A phenylalanine projects from a helix of the transcriptional regulatory protein DevR (DosR) from Atribacteria, and the starting nanobody gathers framework and loop side chains around its ring. Every structure and every effect on binding described here is computed, not measured.

Target sequence: MVSTTNKTIKVFLVDDNRFFLEGLAYIIATNQQLQVVGTANNGKEALKKIGEANPNVVVTDLVLPDINGIRLAKEILNKKNDVRVIVLSIYKDPEFIKAAKKVGVFAYLYKDESVDQLNRTIIEAYRSLSIQPTKKV

Starting nanobody: QVQLQESGGGLVQAGGSLRLSCAASGTFSIILVMGWYRQAPGKEREFVATILIDGSTNYADSVKGRFTISRDNAKNTVYLQMNSLKPEDTAVYYCAVVLLSDLATNYWGQGTQVTVSS

The two are predicted to dock like this:
């Protein structure tokens, strides 16, 4: 093991609650491995900004004003193969978790869990990028 | 519980200025985010500005360069200096905060009316 430089994991956050989003971005940025490279308040804005920001991990709310977060995840994953998506939601209904898994969402987490849990999951999602997932057509 | 007390609204001519204040009181931890939304009649509540505990700020495009948000962490008070006011700024202005201990819960003030006459 030769490198002493930590690699910055690029994180993009999507949520229509501006105050939650900015508070979350602040806390995530205190982690030395994580960098918030952008935020968006709706799905259309997210898709545009993600194309420019090239994040490793996208964290999205389930409910957005224009598109749901699972559909957003599907659109992101269809366009990019070097990104992971995490859904972060207040909704705990098992049917949402099943739908997220079908689309290829890496994890479904809850907003009432600690930010430390989210940070660990982001790091896991990033590390899974170096393990080439089998993509089927 | 967080209670928010807003003040400083009123009637002002276009081109004028107002300064809104919002003081937080009650039993709470660190207030991480403070800010302002506004709601005009018949419209959805819209973002105006936020300020984080470290002083970093964000503004809606419609108010950039005209509005300045600031906070006094010792007093748990947020301010909105509104300059070059336009009739389009007419709305009820709501203070909001988010606590470090519970990011998912927004606490809202009762709102203060700002009316900008032409």
């Amino acid at each position: 093991m030769v490198s002493t430089t930590n690699k910055t994991i690029k994180v993009f956050l999507v949520d229509d609650n501006r105050f939650f989003l900015e508070g979350l971005a602040y806390i995530i940025a205190t982690n030395q491995q994580l960098q918030v490279v952008g935020t968006a308040n709706n799905g259309k804005e997210a898709l545009k900004k993600i194309g420019e920001a090239n994040p490793n991990v996208v964290v999205t709310d389930l409910v957005l004003p224009d598109i749901n977060g699972i559909r957003l995840a599907k659109e992101i994953l269809n366009k990019k193969n070097d990104v992971r998506v995490i859904v972060l939601s207040i909704y705990k209904d098992p049917e949402f978790i099943k739908a997220a898994k079908k689309v290829g969402v890496f994890a479904y987490l809850y907003k009432d869990e600690s930010v430390d849990q989210l940070n660990r999951t982001i790091i896991e999602a990033y590390r899974s990028l170096s393990i080439q997932p089998t993509k089927k057509v | 519980q967080v209670q928010l007390q807003e003040s400083g609204g009123g009637l002002v001519q276009a081109g004028g200025s107002l300064r809104l204040s919002c003081a937080a009181s009650g039993t709470f931890s660190i207030i991480l985010v403070m800010g302002w939304y506004r709601q005009a009649p018949g419209k959805e509540r819209e973002f105006v500005a936020t300020i984080l505990i470290d002083g970093s700020t964000n503004y809606a495009d419609s108010v950039k360069g005209r509005f300045t948000i600031s906070r006094d962490n010792a007093k748990n008070t947020v301010y909105l200096q509104m300059n070059s006011l336009k009739p389009e700024d007419t709305a009820v202005y709501y203070c909001a905060v988010v606590l470090l201990s519970d990011l998912a819960t927004n606490y809202w003030g009762q709102g203060t009316q700002v009316t900008v006459s032409s």

That phenylalanine is F19, numbering sequentially along each chain rather than by an antibody scheme. Each candidate edits the nanobody and is compared with the baseline, the best design so far.

## Candidate 1: L100P and L103T

Both leucines belong to CDR3: L100 touches the target's I27, and L103 lies across F20, G23, L24 and I27. Predicted affinity falls sharply, and no reliable complex emerges. Proline constrains the backbone and threonine offers less hydrophobic surface, so either could be responsible.

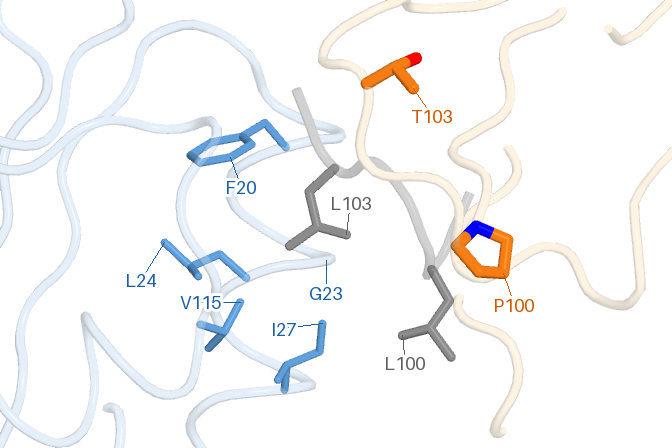
L100P and L103T, overlaid on the earlier pose near target F20, G23, L24, I27 and V115, with old side chains gray, new ones orange and target residues blue. The close-ups each come from a single predicted structure, whose polar contacts are dashed; the text follows the consensus of the predictions, so the two can differ.

## Candidate 2: L32A

L32, in CDR1, rests against the target's G23, Y26 and I27. With alanine, the nanobody is predicted to bind far worse, and its placement becomes uncertain. Glycine leaves a hollow on a helix surface, which leucine can probably fill and alanine cannot.

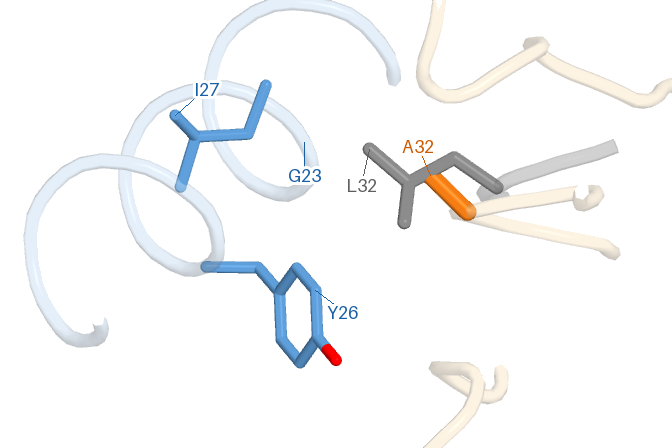
L32A beside target G23, Y26 and I27.

## Candidate 3: V98M

V98, in CDR3, contacts the target's F19. Predicted binding is reduced. Methionine reaches both F19 and F20, and the nanobody's A104 now meets target K111. These added contacts do not explain the loss, though confining a flexible side chain may carry a cost.

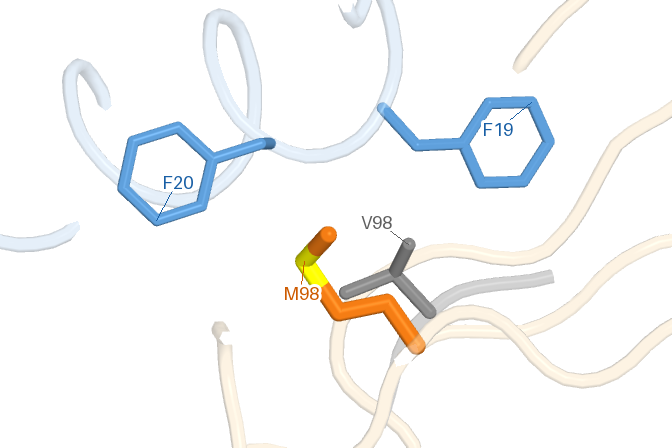
V98M with target F19 and F20.

## Candidate 4: D54F and V97Y

D54, in CDR2, lies against the target's Y26, while V97, in CDR3, only grazes F19. Predicted affinity decreases steeply, leaving no trustworthy pose. Two new aromatic rings may crowd the interface or distort the loops, but their effects cannot be separated.

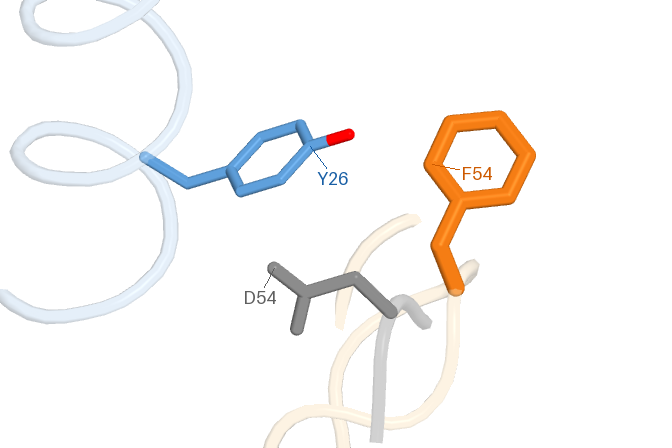
D54F next to target Y26.

## Candidate 5: L52F

L52, in CDR2, sits against the target's E22 and Y26. This candidate is predicted to bind much worse and has no dependable docking position. Phenylalanine is also hydrophobic, so the trouble is probably shape: a rigid ring may not fit where leucine does.

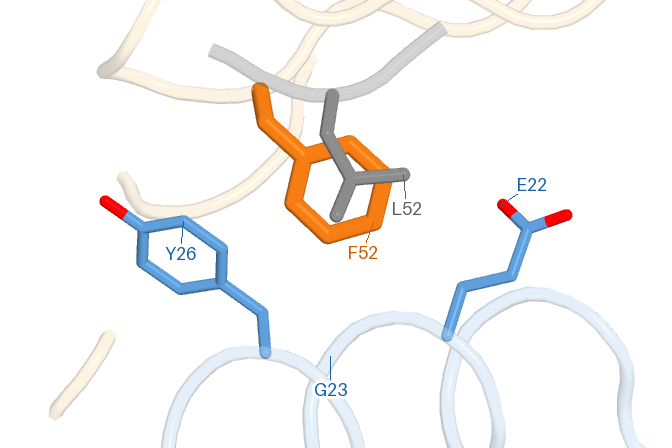
L52F near target E22, G23 and Y26.

## Candidate 6: S29D and T57A

Neither S29 in CDR1 nor T57 in CDR2 has a consistent contact with the target. Predicted affinity rises, and both edits enter the baseline. The new residues make no lasting contact either, so the interface offers no explanation, and neither edit can take the credit alone.

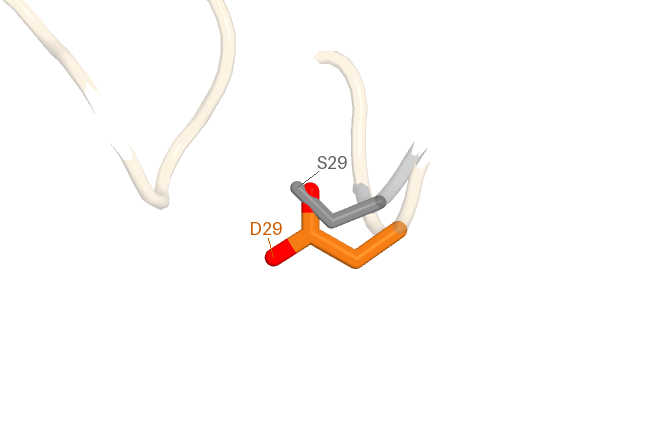
S29D, with no target residue close enough to draw.

## Candidate 7: N106W

N106, in CDR3, hydrogen-bonds to N17 in a target loop. Predicted binding is greatly reduced. Tryptophan touches N17 and F19, but the hydrogen bond is gone. Its large ring system probably suits this partly polar edge poorly.

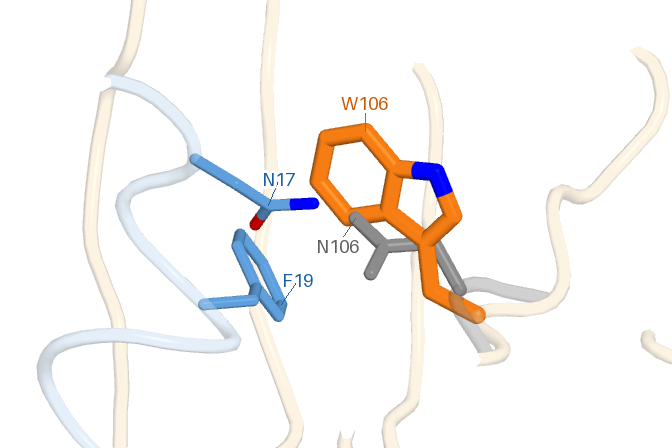
N106W with target N17 and F19.

## Candidate 8: N106E

The same asparagine, bonded to the target's N17, now becomes glutamate. Predicted affinity increases, and E106 joins the baseline. It contacts F19, although no bond to N17 appears in this model. Glutamate's methylene groups can plausibly lie against the ring while its charged tip stays in polar surroundings.

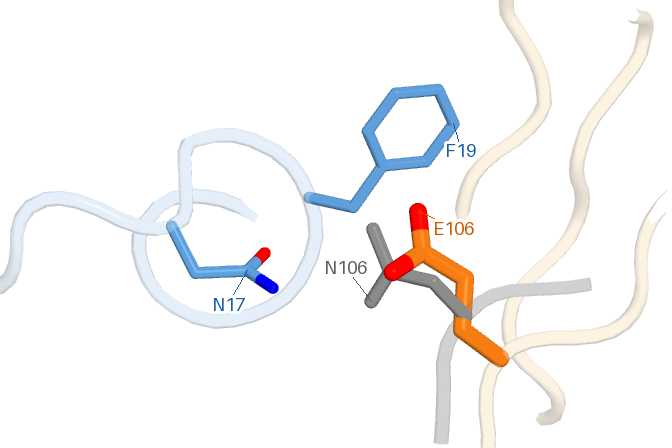
N106E with target N17 and F19.

## Candidate 9: G35I and L103N

G35, in CDR1, only brushes the target's F19, whereas L103 covers F20, G23, L24 and I27. Predicted affinity drops a long way, and the complex cannot be modelled with confidence. Isoleucine may crowd F19, and asparagine puts a polar group on a hydrophobic patch. Both L103 replacements come with a second edit, so its importance remains an inference.

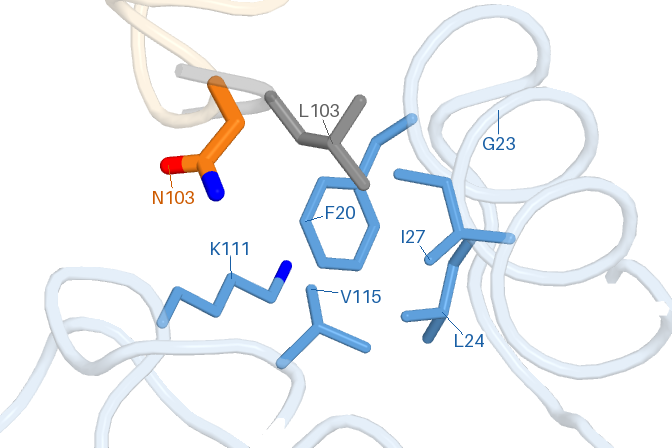
L103N, overlaid on the earlier pose near target F20, G23, L24, I27, K111 and V115.

## Candidate 10: N58S

N58, in CDR2, touches the target's E22 and hydrogen-bonds to it. Predicted binding is improved, so S58 is carried forward. Serine bonds to target R18 instead, and the nanobody's T50 also loses its contact and hydrogen bond with E22. The short hydroxyl side chain may be well placed for the arginine, and those bonds to E22 appear dispensable.

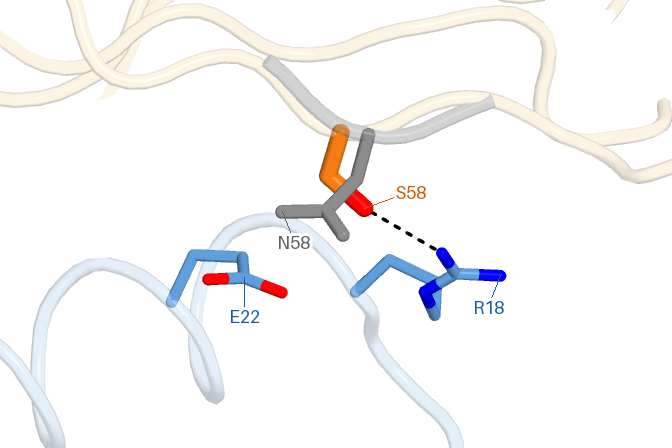
N58S with target R18 and E22.

## Candidate 11: S101A

S101, in CDR3, has no persistent target contact. Predicted binding is essentially unchanged, and the baseline keeps serine. Alanine does not engage the target either, suggesting that the hydroxyl contributes little.

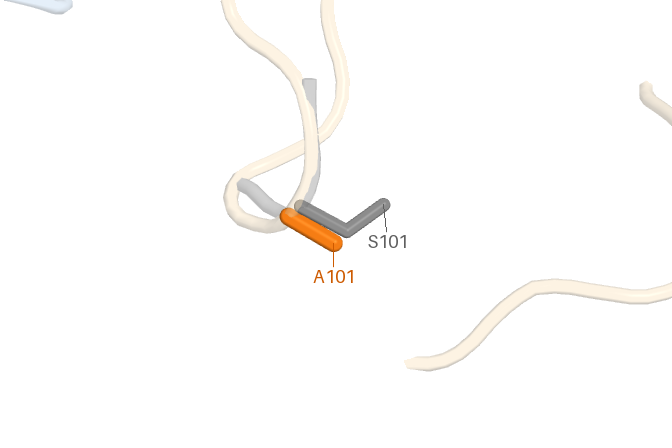
S101A, with no target residue near enough to show.

## Candidate 12: I30T

I30, in CDR1, likewise makes no regular contact with the target. The candidate is predicted to bind about as well as the baseline, which stays. Threonine also stays clear of the target, which probably explains why added polarity is tolerated.

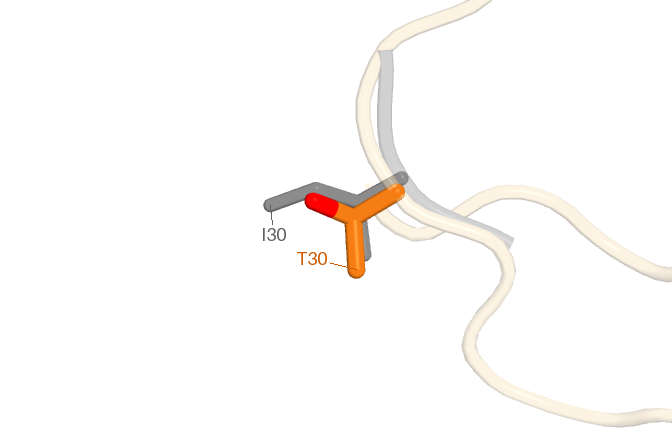
I30T, with no target residue within drawing range.

## Candidate 13: V98L and S101A

V98 touches the target's F19, while S101 lies outside the interface. Predicted affinity holds roughly level, and neither edit is kept. L98 reaches F19 and F20, and the nanobody's A104 meets target D112, but its L103 loses G23. Since S101A alone is neutral, leucine seems tolerated. As with methionine, reaching F20 from here brings no net predicted gain.

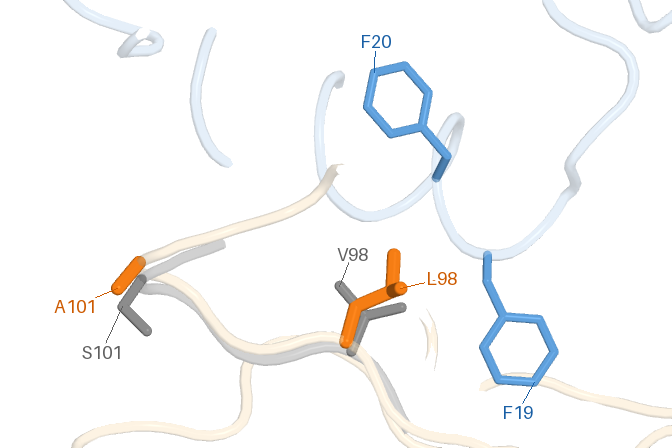
V98L and S101A, with target F19 and F20.

## Candidate 14: E106L

In the current baseline, E106 both touches the target's F19 and hydrogen-bonds to N17. Predicted affinity decreases. Leucine keeps the F19 contact but cannot form the side-chain bond. Together with the tryptophan result, this suggests that covering F19 is not enough and that a polar tip matters here.

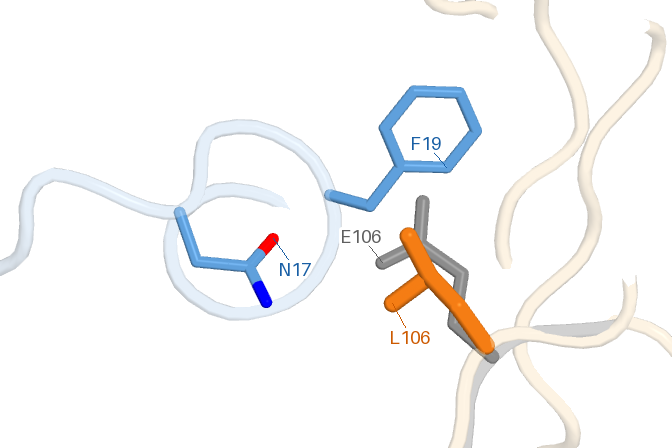
E106L with target N17 and F19.

## Candidate 15: V33P and S58T

V33, in CDR1, contacts the target's F19, and S58 bonds to R18. The pair is predicted to bind far worse, with no settled pose. Proline may disturb the backbone beside the nanobody's L32, or threonine's extra methyl may misalign the hydroxyl.

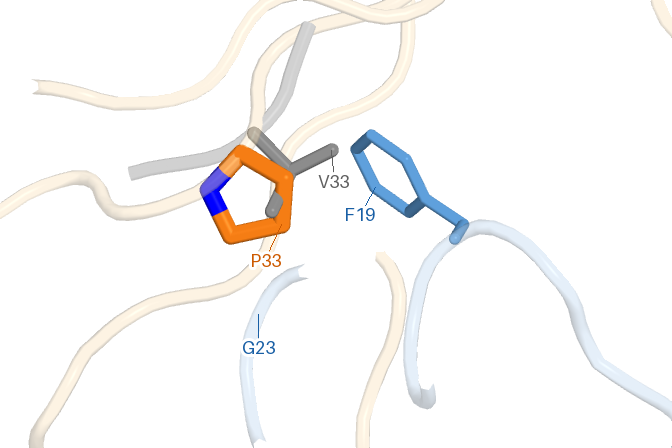
V33P near target F19 and G23.

## Candidate 16: V33A and L52Y

V33 lies against the target's F19, and L52 against E22 and Y26. Predicted affinity falls heavily, and the binding arrangement is unresolved. Tyrosine may fit badly, as phenylalanine seems to at this position, while alanine may leave a gap beside F19. Their shares are unknown.

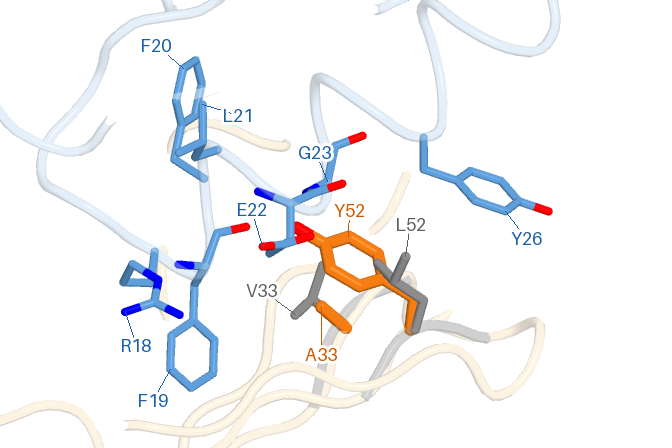
L52Y and V33A, overlaid on the earlier pose near target R18, F19, F20, L21, E22, G23 and Y26.

## Candidate 17: S58G

This edit removes the side chain that hydrogen-bonds to the target's R18. Predicted binding is severely reduced, and no convincing pose remains. Serine and asparagine each find a polar partner from here, whereas glycine has no side chain to offer and may also loosen the backbone.

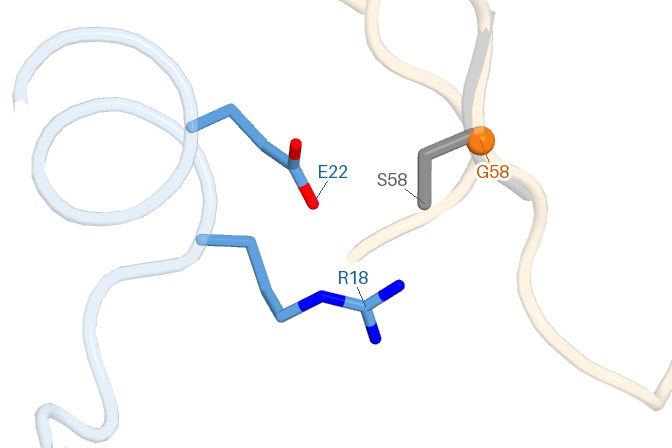
S58G, overlaid on the earlier pose near target R18 and E22.

## The final design

The best design is candidate 10, carrying S29D, T57A, N58S and N106E. It is predicted to bind far better than the starting nanobody, with a confidently modelled interface.

Final sequence: QVQLQESGGGLVQAGGSLRLSCAASGTFDIILVMGWYRQAPGKEREFVATILIDGSASYADSVKGRFTISRDNAKNTVYLQMNSLKPEDTAVYYCAVVLLSDLATEYWGQGTQVTVSS

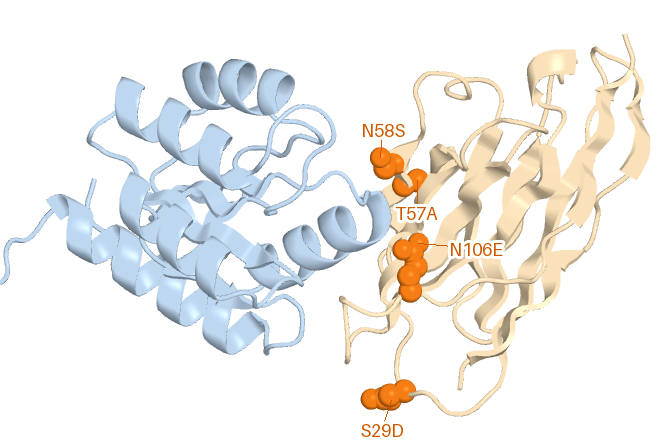
The whole final complex, with the target pale blue, the nanobody pale orange and side chains that differ from the start as orange spheres.

## What this target wants

The predictions favor a close-fitting hydrophobic core. The target's F19 is enclosed by the nanobody's V33, Y37, F47, T50, A96, V98 and E106. Farther along the helix, the nanobody's L32, L100 and L103 share the patch formed by target F20, G23, L24, Y26 and I27, while its L52, I53 and D54 meet Y26. The case for leucine is clearest at 32 and 52, where single edits test it.

At the rim, the predictions favor polar side chains of suitable reach: serine at binder position 58 for target R18, and glutamate at 106 for target N17. Binder positions 30 and 101 tolerate the edits tried. D29 and A57 help as a pair, for reasons the contacts do not reveal.

The predictions argue against shrinking L32, an aromatic ring at 52, methionine at 98, glycine at 58, and tryptophan or leucine at 106. Prolines at contact positions and polar replacements for L103 also look unfavorable, though only in paired edits. Throughout, touching more of the target does not by itself raise predicted affinity.